An antibody Fv designed against a clostridial CopG-family protein

A lone tyrosine marks one end of the site considered here, which follows a helix through a short loop and into the next helix. The target is a ribbon-helix-helix protein of the CopG family from Clostridia, possibly one domain of it. All structures are modelled, and each effect reported comes from a computed assessment of the interface rather than a measurement.

Target sequence: MTIIEKRTERIKFWLTDKELKQIDRKAKRLGMNRSEYIRHLIANCKLVHTPNIDYESYYKRLKYISDEINHHLIVLNQIGTLDEPRFNHLCEDAVKTAKELSDELTEKLDIEIEKSKVVKA

Starting Fv: VH: QVQLQQSGGGSVKPGGSLKLSCSASGFTVSDFYISWVRQTPEKRLEWVASMLSEISLYYPDTVKGRFTISRDTVKNIVYLQMSSLRSEDTAMYYCVRREVGSSYWGQGTTVTVSS VL: DVLLTQTPLSLPVSLGEQASISCRSSQSLLNSNGNTYFEWYLQKPGQSPKLLIYKVSNRASGVPDRFSGSGSGTDFTLKISRVEAEDLGIYYCFQIVGLRETFGGGTKLEIK

Here is the predicted structure of the unmutated complex.
Amino acid sequence: MTIIEKRTERIKFWLTDKELKQIDRKAKRLGMNRSEYIRHLIANCKLVHTPNIDYESYYKRLKYISDEINHHLIVLNQIGTLDEPRFNHLCEDAVKTAKELSDELTEKLDIEIEKSKVVKA
Amino acid sequence: QVQLQQSGGGSVKPGGSLKLSCSASGFTVSDFYISWVRQTPEKRLEWVASMLSEISLYYPDTVKGRFTISRDTVKNIVYLQMSSLRSEDTAMYYCVRREVGSSYWGQGTTVTVSS
Amino acid sequence: DVLLTQTPLSLPVSLGEQASISCRSSQSLLNSNGNTYFEWYLQKPGQSPKLLIYKVSNRASGVPDRFSGSGSGTDFTLKISRVEAEDLGIYYCFQIVGLRETFGGGTKLEIK
Repeated sequence: MTIIEKRTERIKFWLTDKELKQIDRKAKRLGMNRSEYIRHLIANCKLVHTPNIDYESYYKRLKYISDEINHHLIVLNQIGTLDEPRFNHLCEDAVKTAKELSDELTEKLDIEIEKSKVVKA
Repeated sequence: QVQLQQSGGGSVKPGGSLKLSCSASGFTVSDFYISWVRQTPEKRLEWVASMLSEISLYYPDTVKGRFTISRDTVKNIVYLQMSSLRSEDTAMYYCVRREVGSSYWGQGTTVTVSS
Repeated sequence: DVLLTQTPLSLPVSLGEQASISCRSSQSLLNSNGNTYFEWYLQKPGQSPKLLIYKVSNRASGVPDRFSGSGSGTDFTLKISRVEAEDLGIYYCFQIVGLRETFGGGTKLEIK
């Protein structure tokens, strides 16, 4: 037995101009109106517990270090020598930054797991 | 053809400032290790700056804090900003592209610091 | 920083004579990869310096075979087997360990 439910409920919320344009652009890309797109997201969204980590900051830091290491490797190839203390420091910074990210990710994932257990109580 | 064309020299009094330019053609300045080398009136060659990237900049102690190397990758120009100039900074300044087995030198730019 | 000491400071020669210039480094220039990044330059009157020899003993493109470089570690020599008028000028040794460049004091090759 298939039951067709009428849409009787409405929600309202404020958006910036940028947010609204983004929704309309994405909806158009999928051949949907605004309401269809939002319902599509609700029906198909998997809630992923992503930790509150400033990934952009880590990306910029690692990109910066990686670019500098690459510049030193190019000079090593061109001239045959490099600034060894600075190169070693860059490599250490890369490892440290990656470890900071890994530790923060692990810690915050553990917090998200504990939050999901609170519902049981 | 690789070419380095220099400009920006001149005479200044002690404590003054000058900015030297090195315009590159035939290669992209950001792909190479570029240095500035000066030749004193006594014909000694002295390295004064080099750069490998925007943040990997190298200076001898004699000019550190007074000279700054930089570049404009859009215009393909390398600069040497000289400040707090002294009489011992009087020299012919060259920009140099270095690699194993070759080096390309600009024509030189004269800087004179005298009262 | 690496100090390069060049001798002699002035070297008068007759055309066709052999010339020998020495350069001593305050520390070994041997790289861990087995290469030594040591160079010789010649500056002719009114010109920019030009590379003659790189990695101790390799002639740069267009450099005549009367120029030869030798040495290892801290002691290096440039020899010119038969001096010609076009060889006159100032010779400099050079090193770049750790991206910190230094030159020798120069040797002026001139006619007796």

Numbering is sequential along each chain, not by an antibody scheme. On the target, Y64 to I79 are helical, G80 to D83 form the loop, and E84 to R86 are helical again. The starting design is the current lead until a variant surpasses it.

Trial 1 makes light-chain G98N in CDR-L3. The glycine has no assignable contacts, since the starting Fv cannot be placed reliably. With this mutation, affinity is predicted to increase, and the variant becomes the current lead. The asparagine rests against target D83 and P85 and hydrogen-bonds to the backbone of E84, plausibly anchoring the CDR where the target loop turns into helix.

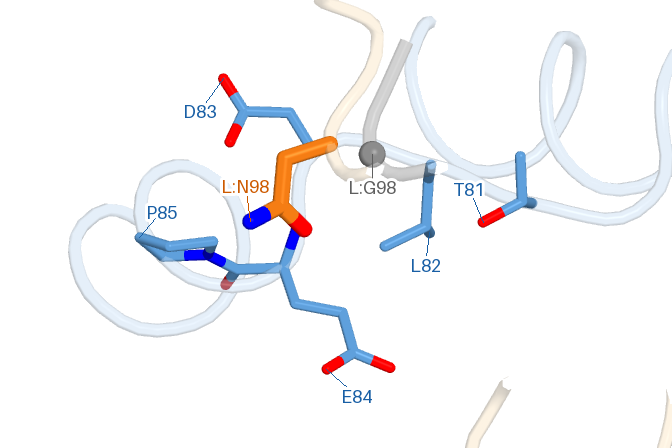
Light-chain G98N beside target T81 to P85, with the old side chain gray, the new one orange and target residues blue. Here and below, any dashes link polar atoms that lie close in one sampled model; the text counts only contacts that most of the models share.

Trial 2 pairs heavy-chain S53L in CDR-H2 with light-chain N98S. The serine hydrogen-bonds to target E68 and lies against H71, while the asparagine holds target D83, E84 and P85. The variant is predicted to bind much less strongly and is dropped. No dependable pose remains. Leucine cannot donate the hydrogen bond and serine has less reach than asparagine, so either mutation could be responsible.

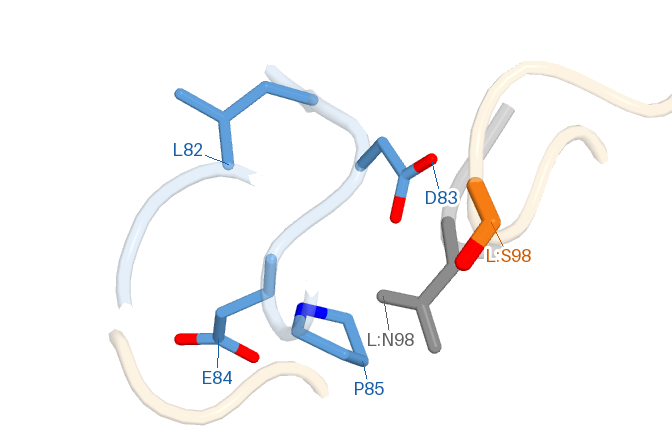
Light-chain N98S with target L82, D83, E84 and P85.

Trial 3 tests heavy-chain E99F in CDR-H3, where the glutamate only grazes target Q78 and I79. Relative to the current lead, the predicted interaction is about as strong, and the mutation is not kept. The ring packs against target Q78, while heavy-chain Y33 gains contact with target I79 but loses its backbone hydrogen bond to Q78. These changes may cancel.

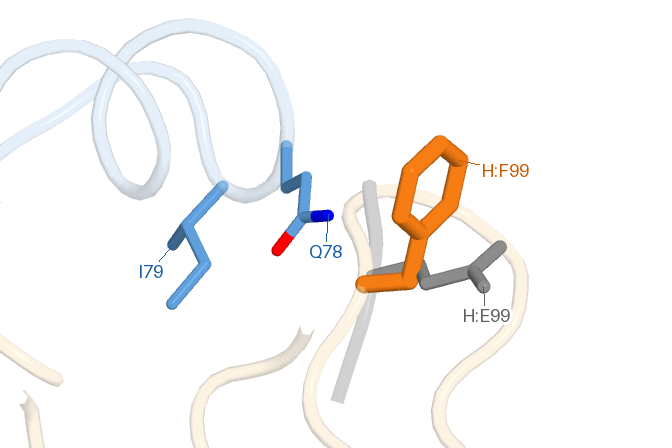
Heavy-chain E99F with target Q78 and I79.

Trial 4 introduces heavy-chain D31F in CDR-H1, where the aspartate's backbone hydrogen-bonds to target Q78. In predicted standing, the variant roughly matches the current lead, which stays. The phenylalanine only brushes target I74 and Q78, probably burying too little surface to help.

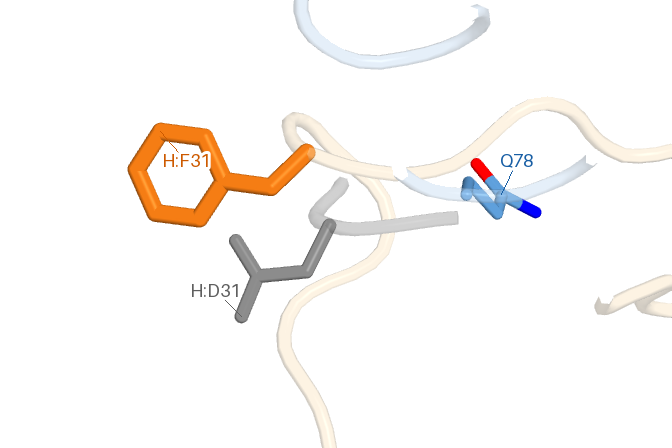
Heavy-chain D31F with target Q78.

Trial 5 makes heavy-chain I55R in CDR-H2, replacing an isoleucine that lies against target Y64 and E68. With arginine here, affinity is expected to stay put, and isoleucine is retained. Contact with target Y64 persists, but no salt bridge to E68 appears, suggesting that the charge goes unused.

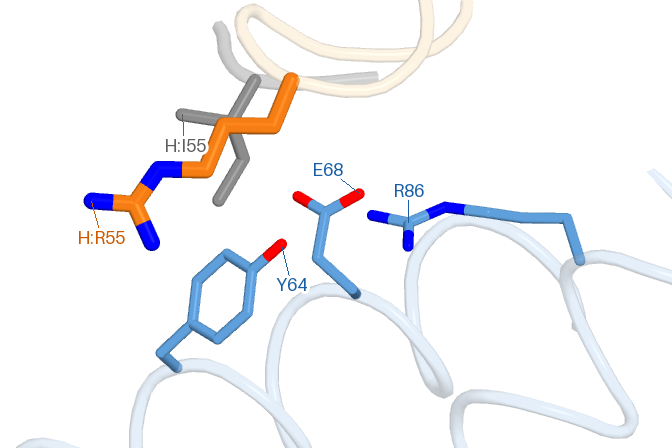
Heavy-chain I55R with target Y64, E68 and R86.

Trial 6 tests heavy-chain S53Q, at the serine that meets target E68 and H71. The variant is predicted to bind less strongly and is set aside. Its placement becomes uncertain. Glutamine can donate hydrogen bonds, but may be too long for the space the serine occupies.

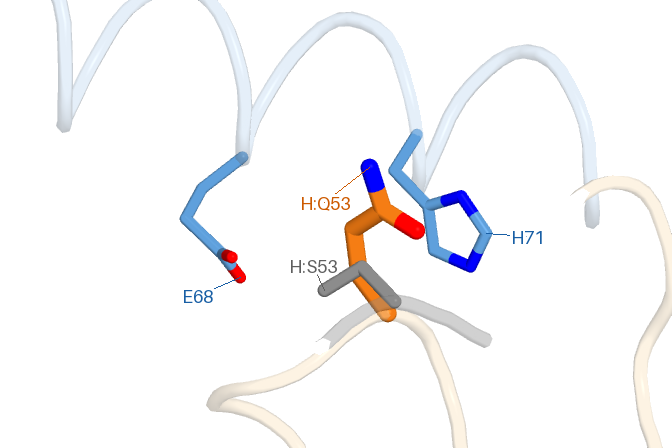
Heavy-chain S53Q with target E68 and H71.

Trial 7 makes heavy-chain S53T, at the same contact with target E68 and H71. Compared with the current lead, the predicted interaction is weaker, so serine stays. Again the Fv has no reliable pose. Threonine keeps the hydroxyl and adds just a methyl group, so the three replacements together suggest a position with little spare room.

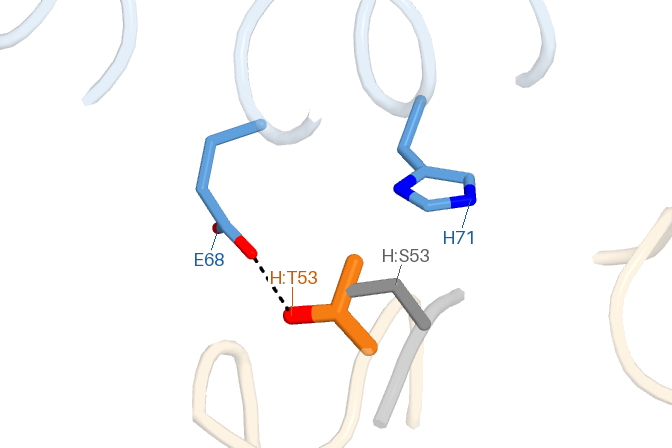
Heavy-chain S53T with target E68 and H71.

Trial 8 introduces light-chain L99K in CDR-L3, where leucine nestles against target V75, L82 and D83. The variant is predicted to fall far short of the current lead and is discarded. The model no longer settles on a pose. Although target D83 is acidic, V75 and L82 are hydrophobic and probably accommodate a charge poorly.

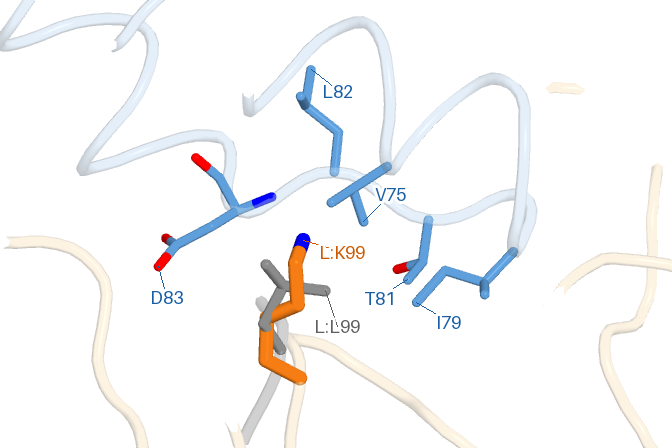
Light-chain L99K with target V75, I79, T81, L82 and D83.

Trial 9 combines heavy-chain S56T in CDR-H2 with light-chain N31Q in CDR-L1. The serine hydrogen-bonds to target E68 and the asparagine to target T81. With both mutations, computed affinity increases greatly, and this variant becomes the current lead. Both hydrogen bonds survive, and the threonine also packs against target R86. The added packing or the longer amide may help, but neither mutation is tested alone.

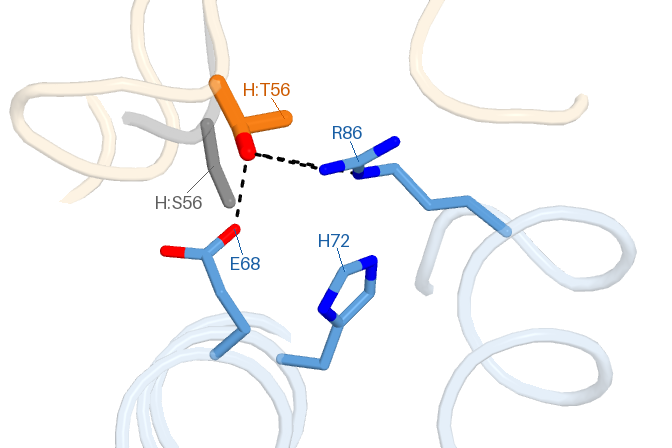
Heavy-chain S56T with target E68, H72 and R86.

Trial 10 makes heavy-chain T56K, replacing the threonine that bonds to target E68 and touches R86. The variant is expected to bind far less strongly and is not kept. No trustworthy pose emerges. Lysine could in principle pair with target E68, but its length and a charge close to R86 may be unsuitable where short hydroxyl side chains fit.

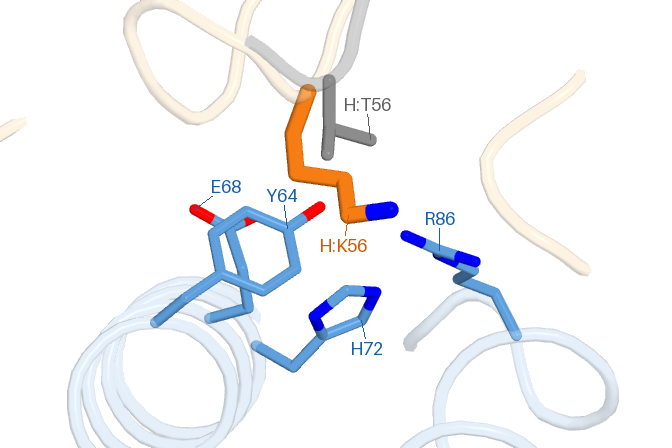
Heavy-chain T56K with target Y64, E68, H72 and R86.

Trial 11 tests heavy-chain I55F, at the isoleucine resting on target Y64 and E68. Relative to the current lead, the modelled interaction is neither stronger nor weaker, and isoleucine remains. Like arginine, phenylalanine contacts only target Y64, which apparently accepts quite different large side chains.

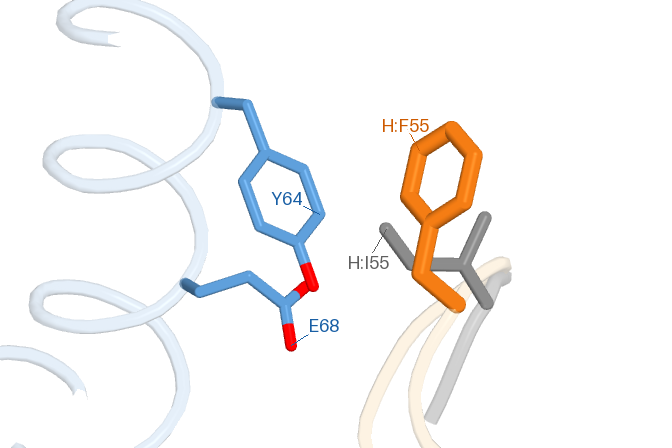
Heavy-chain I55F with target Y64 and E68.

Trial 12 introduces heavy-chain D31Y, at an aspartate that now only skims target I74 and Q78. The variant is predicted to stand about level with the current lead and is passed over. Tyrosine makes only glancing contact with target I74, so this position seems to offer an aromatic ring little to pack against.

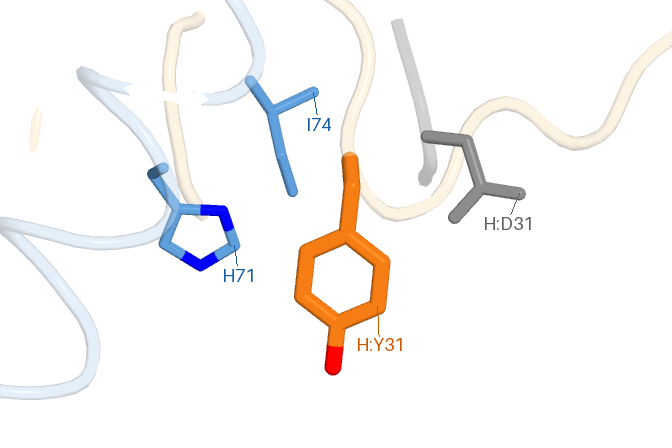
Heavy-chain D31Y with target H71 and I74.

Trial 13 pairs heavy-chain Y58N in CDR-H2 with heavy-chain R98Y in CDR-H3. The tyrosine packs against and hydrogen-bonds to target D83, and the arginine's backbone bonds to target Q78. With this pair, affinity is predicted to decrease sharply, so neither is kept. The pose becomes unreliable. Asparagine may not reach target D83, and the new ring may disturb CDR-H3, but the effects cannot be separated.

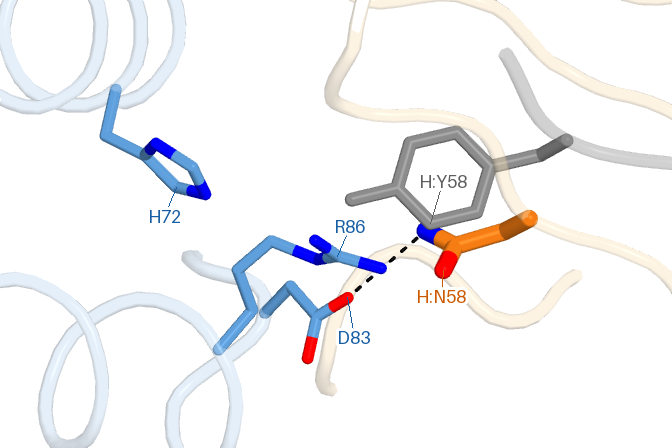
Heavy-chain Y58N with target H72, D83 and R86.

Trial 14 makes heavy-chain F32Q in CDR-H1, where the ring lies against target Q78. The variant is predicted to bind more strongly and becomes the current lead. Glutamine keeps that contact, while heavy-chain D31 gains a hydrogen bond to target H71 and packing on I74, and heavy-chain Y33 reaches target I79. A slimmer, flexible side chain may let its neighbours settle against the helix.

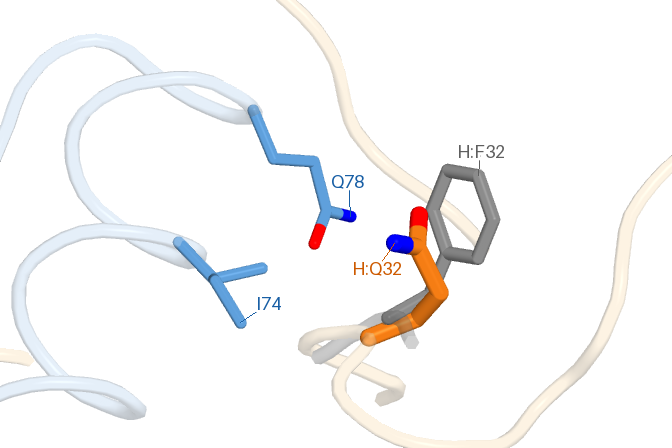
Heavy-chain F32Q with target I74 and Q78.

Trial 15 combines light-chain N98A and L99G. The asparagine touches target D83 and P85, and the leucine target V75, L82 and D83. Against the current lead, the predicted interaction is weaker, and both are rejected. Alanine retains only target D83, and glycine makes no lasting contact. A new hydrogen bond from light-chain Y37 to the backbone of target G80 apparently cannot offset the pair's lost packing.

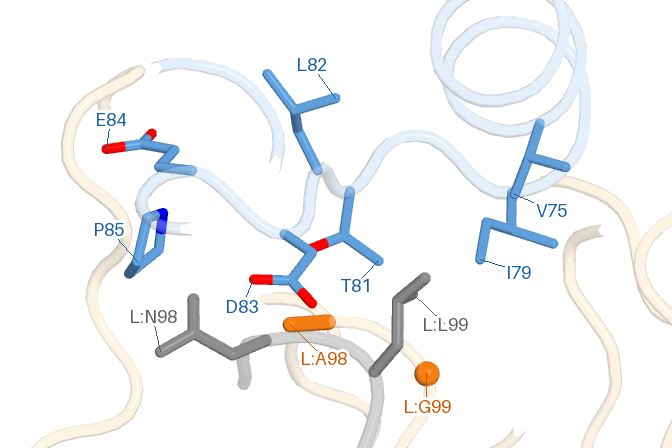
Light-chain N98A and L99G with target V75, I79 and T81 to P85.

Trial 16 tests heavy-chain Y58I, at the tyrosine that packs against and bonds to target D83. The variant is predicted to underperform the current lead, which stands. Isoleucine makes no consistent contact, probably lacking both the reach and the hydroxyl. Light-chain Y37 gains a bond to the backbone of target G80 and light-chain L99 touches target T81, but heavy-chain Q32 and L52 lose their packing on target Q78 and H71, respectively.

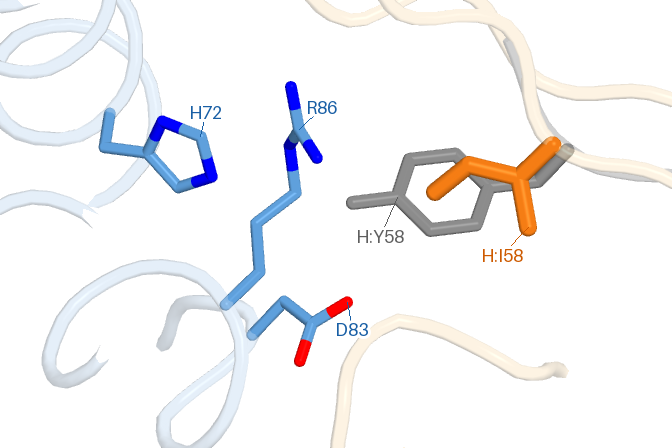
Heavy-chain Y58I with target H72, D83 and R86.

The best design overall comes from trial 14 and carries heavy-chain F32Q and S56T with light-chain N31Q and G98N. It is predicted to bind far more strongly than the start, although its modelled interface is only moderately confident.

Final Fv: VH: QVQLQQSGGGSVKPGGSLKLSCSASGFTVSDQYISWVRQTPEKRLEWVASMLSEITLYYPDTVKGRFTISRDTVKNIVYLQMSSLRSEDTAMYYCVRREVGSSYWGQGTTVTVSS VL: DVLLTQTPLSLPVSLGEQASISCRSSQSLLQSNGNTYFEWYLQKPGQSPKLLIYKVSNRASGVPDRFSGSGSGTDFTLKISRVEAEDLGIYYCFQIVNLRETFGGGTKLEIK

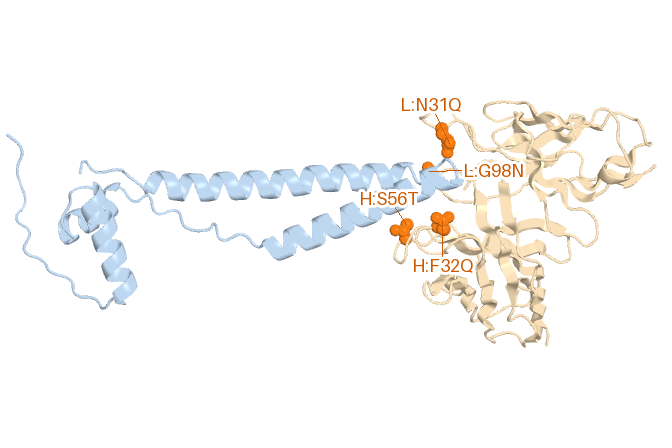
The final complex, with the target pale blue, the binder pale orange and side chains that differ from the start as orange spheres.

The predictions favor small hydroxyl side chains facing target E68, with serine at heavy-chain 53 and threonine at 56. Around target V75 they favor hydrophobic packing, supplied by light-chain L99 and heavy-chain Y33 and L52, the last two never mutated. Target D83 suits the long, hydrogen-bonding tyrosine at heavy-chain 58. Amides serve well at light-chain 98 beside target P85, at light-chain 31 beside target T81, and at heavy-chain 32 beside target Q78, which is also held by the backbone of heavy-chain Y33, R98 and V100.

The same predictions argue against enlarging heavy-chain 53, placing lysine at heavy-chain 56 or light-chain 99, shortening heavy-chain 58, or trimming light-chain 98 and 99 together. Aromatic rings at heavy-chain 31, 55 and 99, and arginine at 55, are tolerated but bring no expected gain.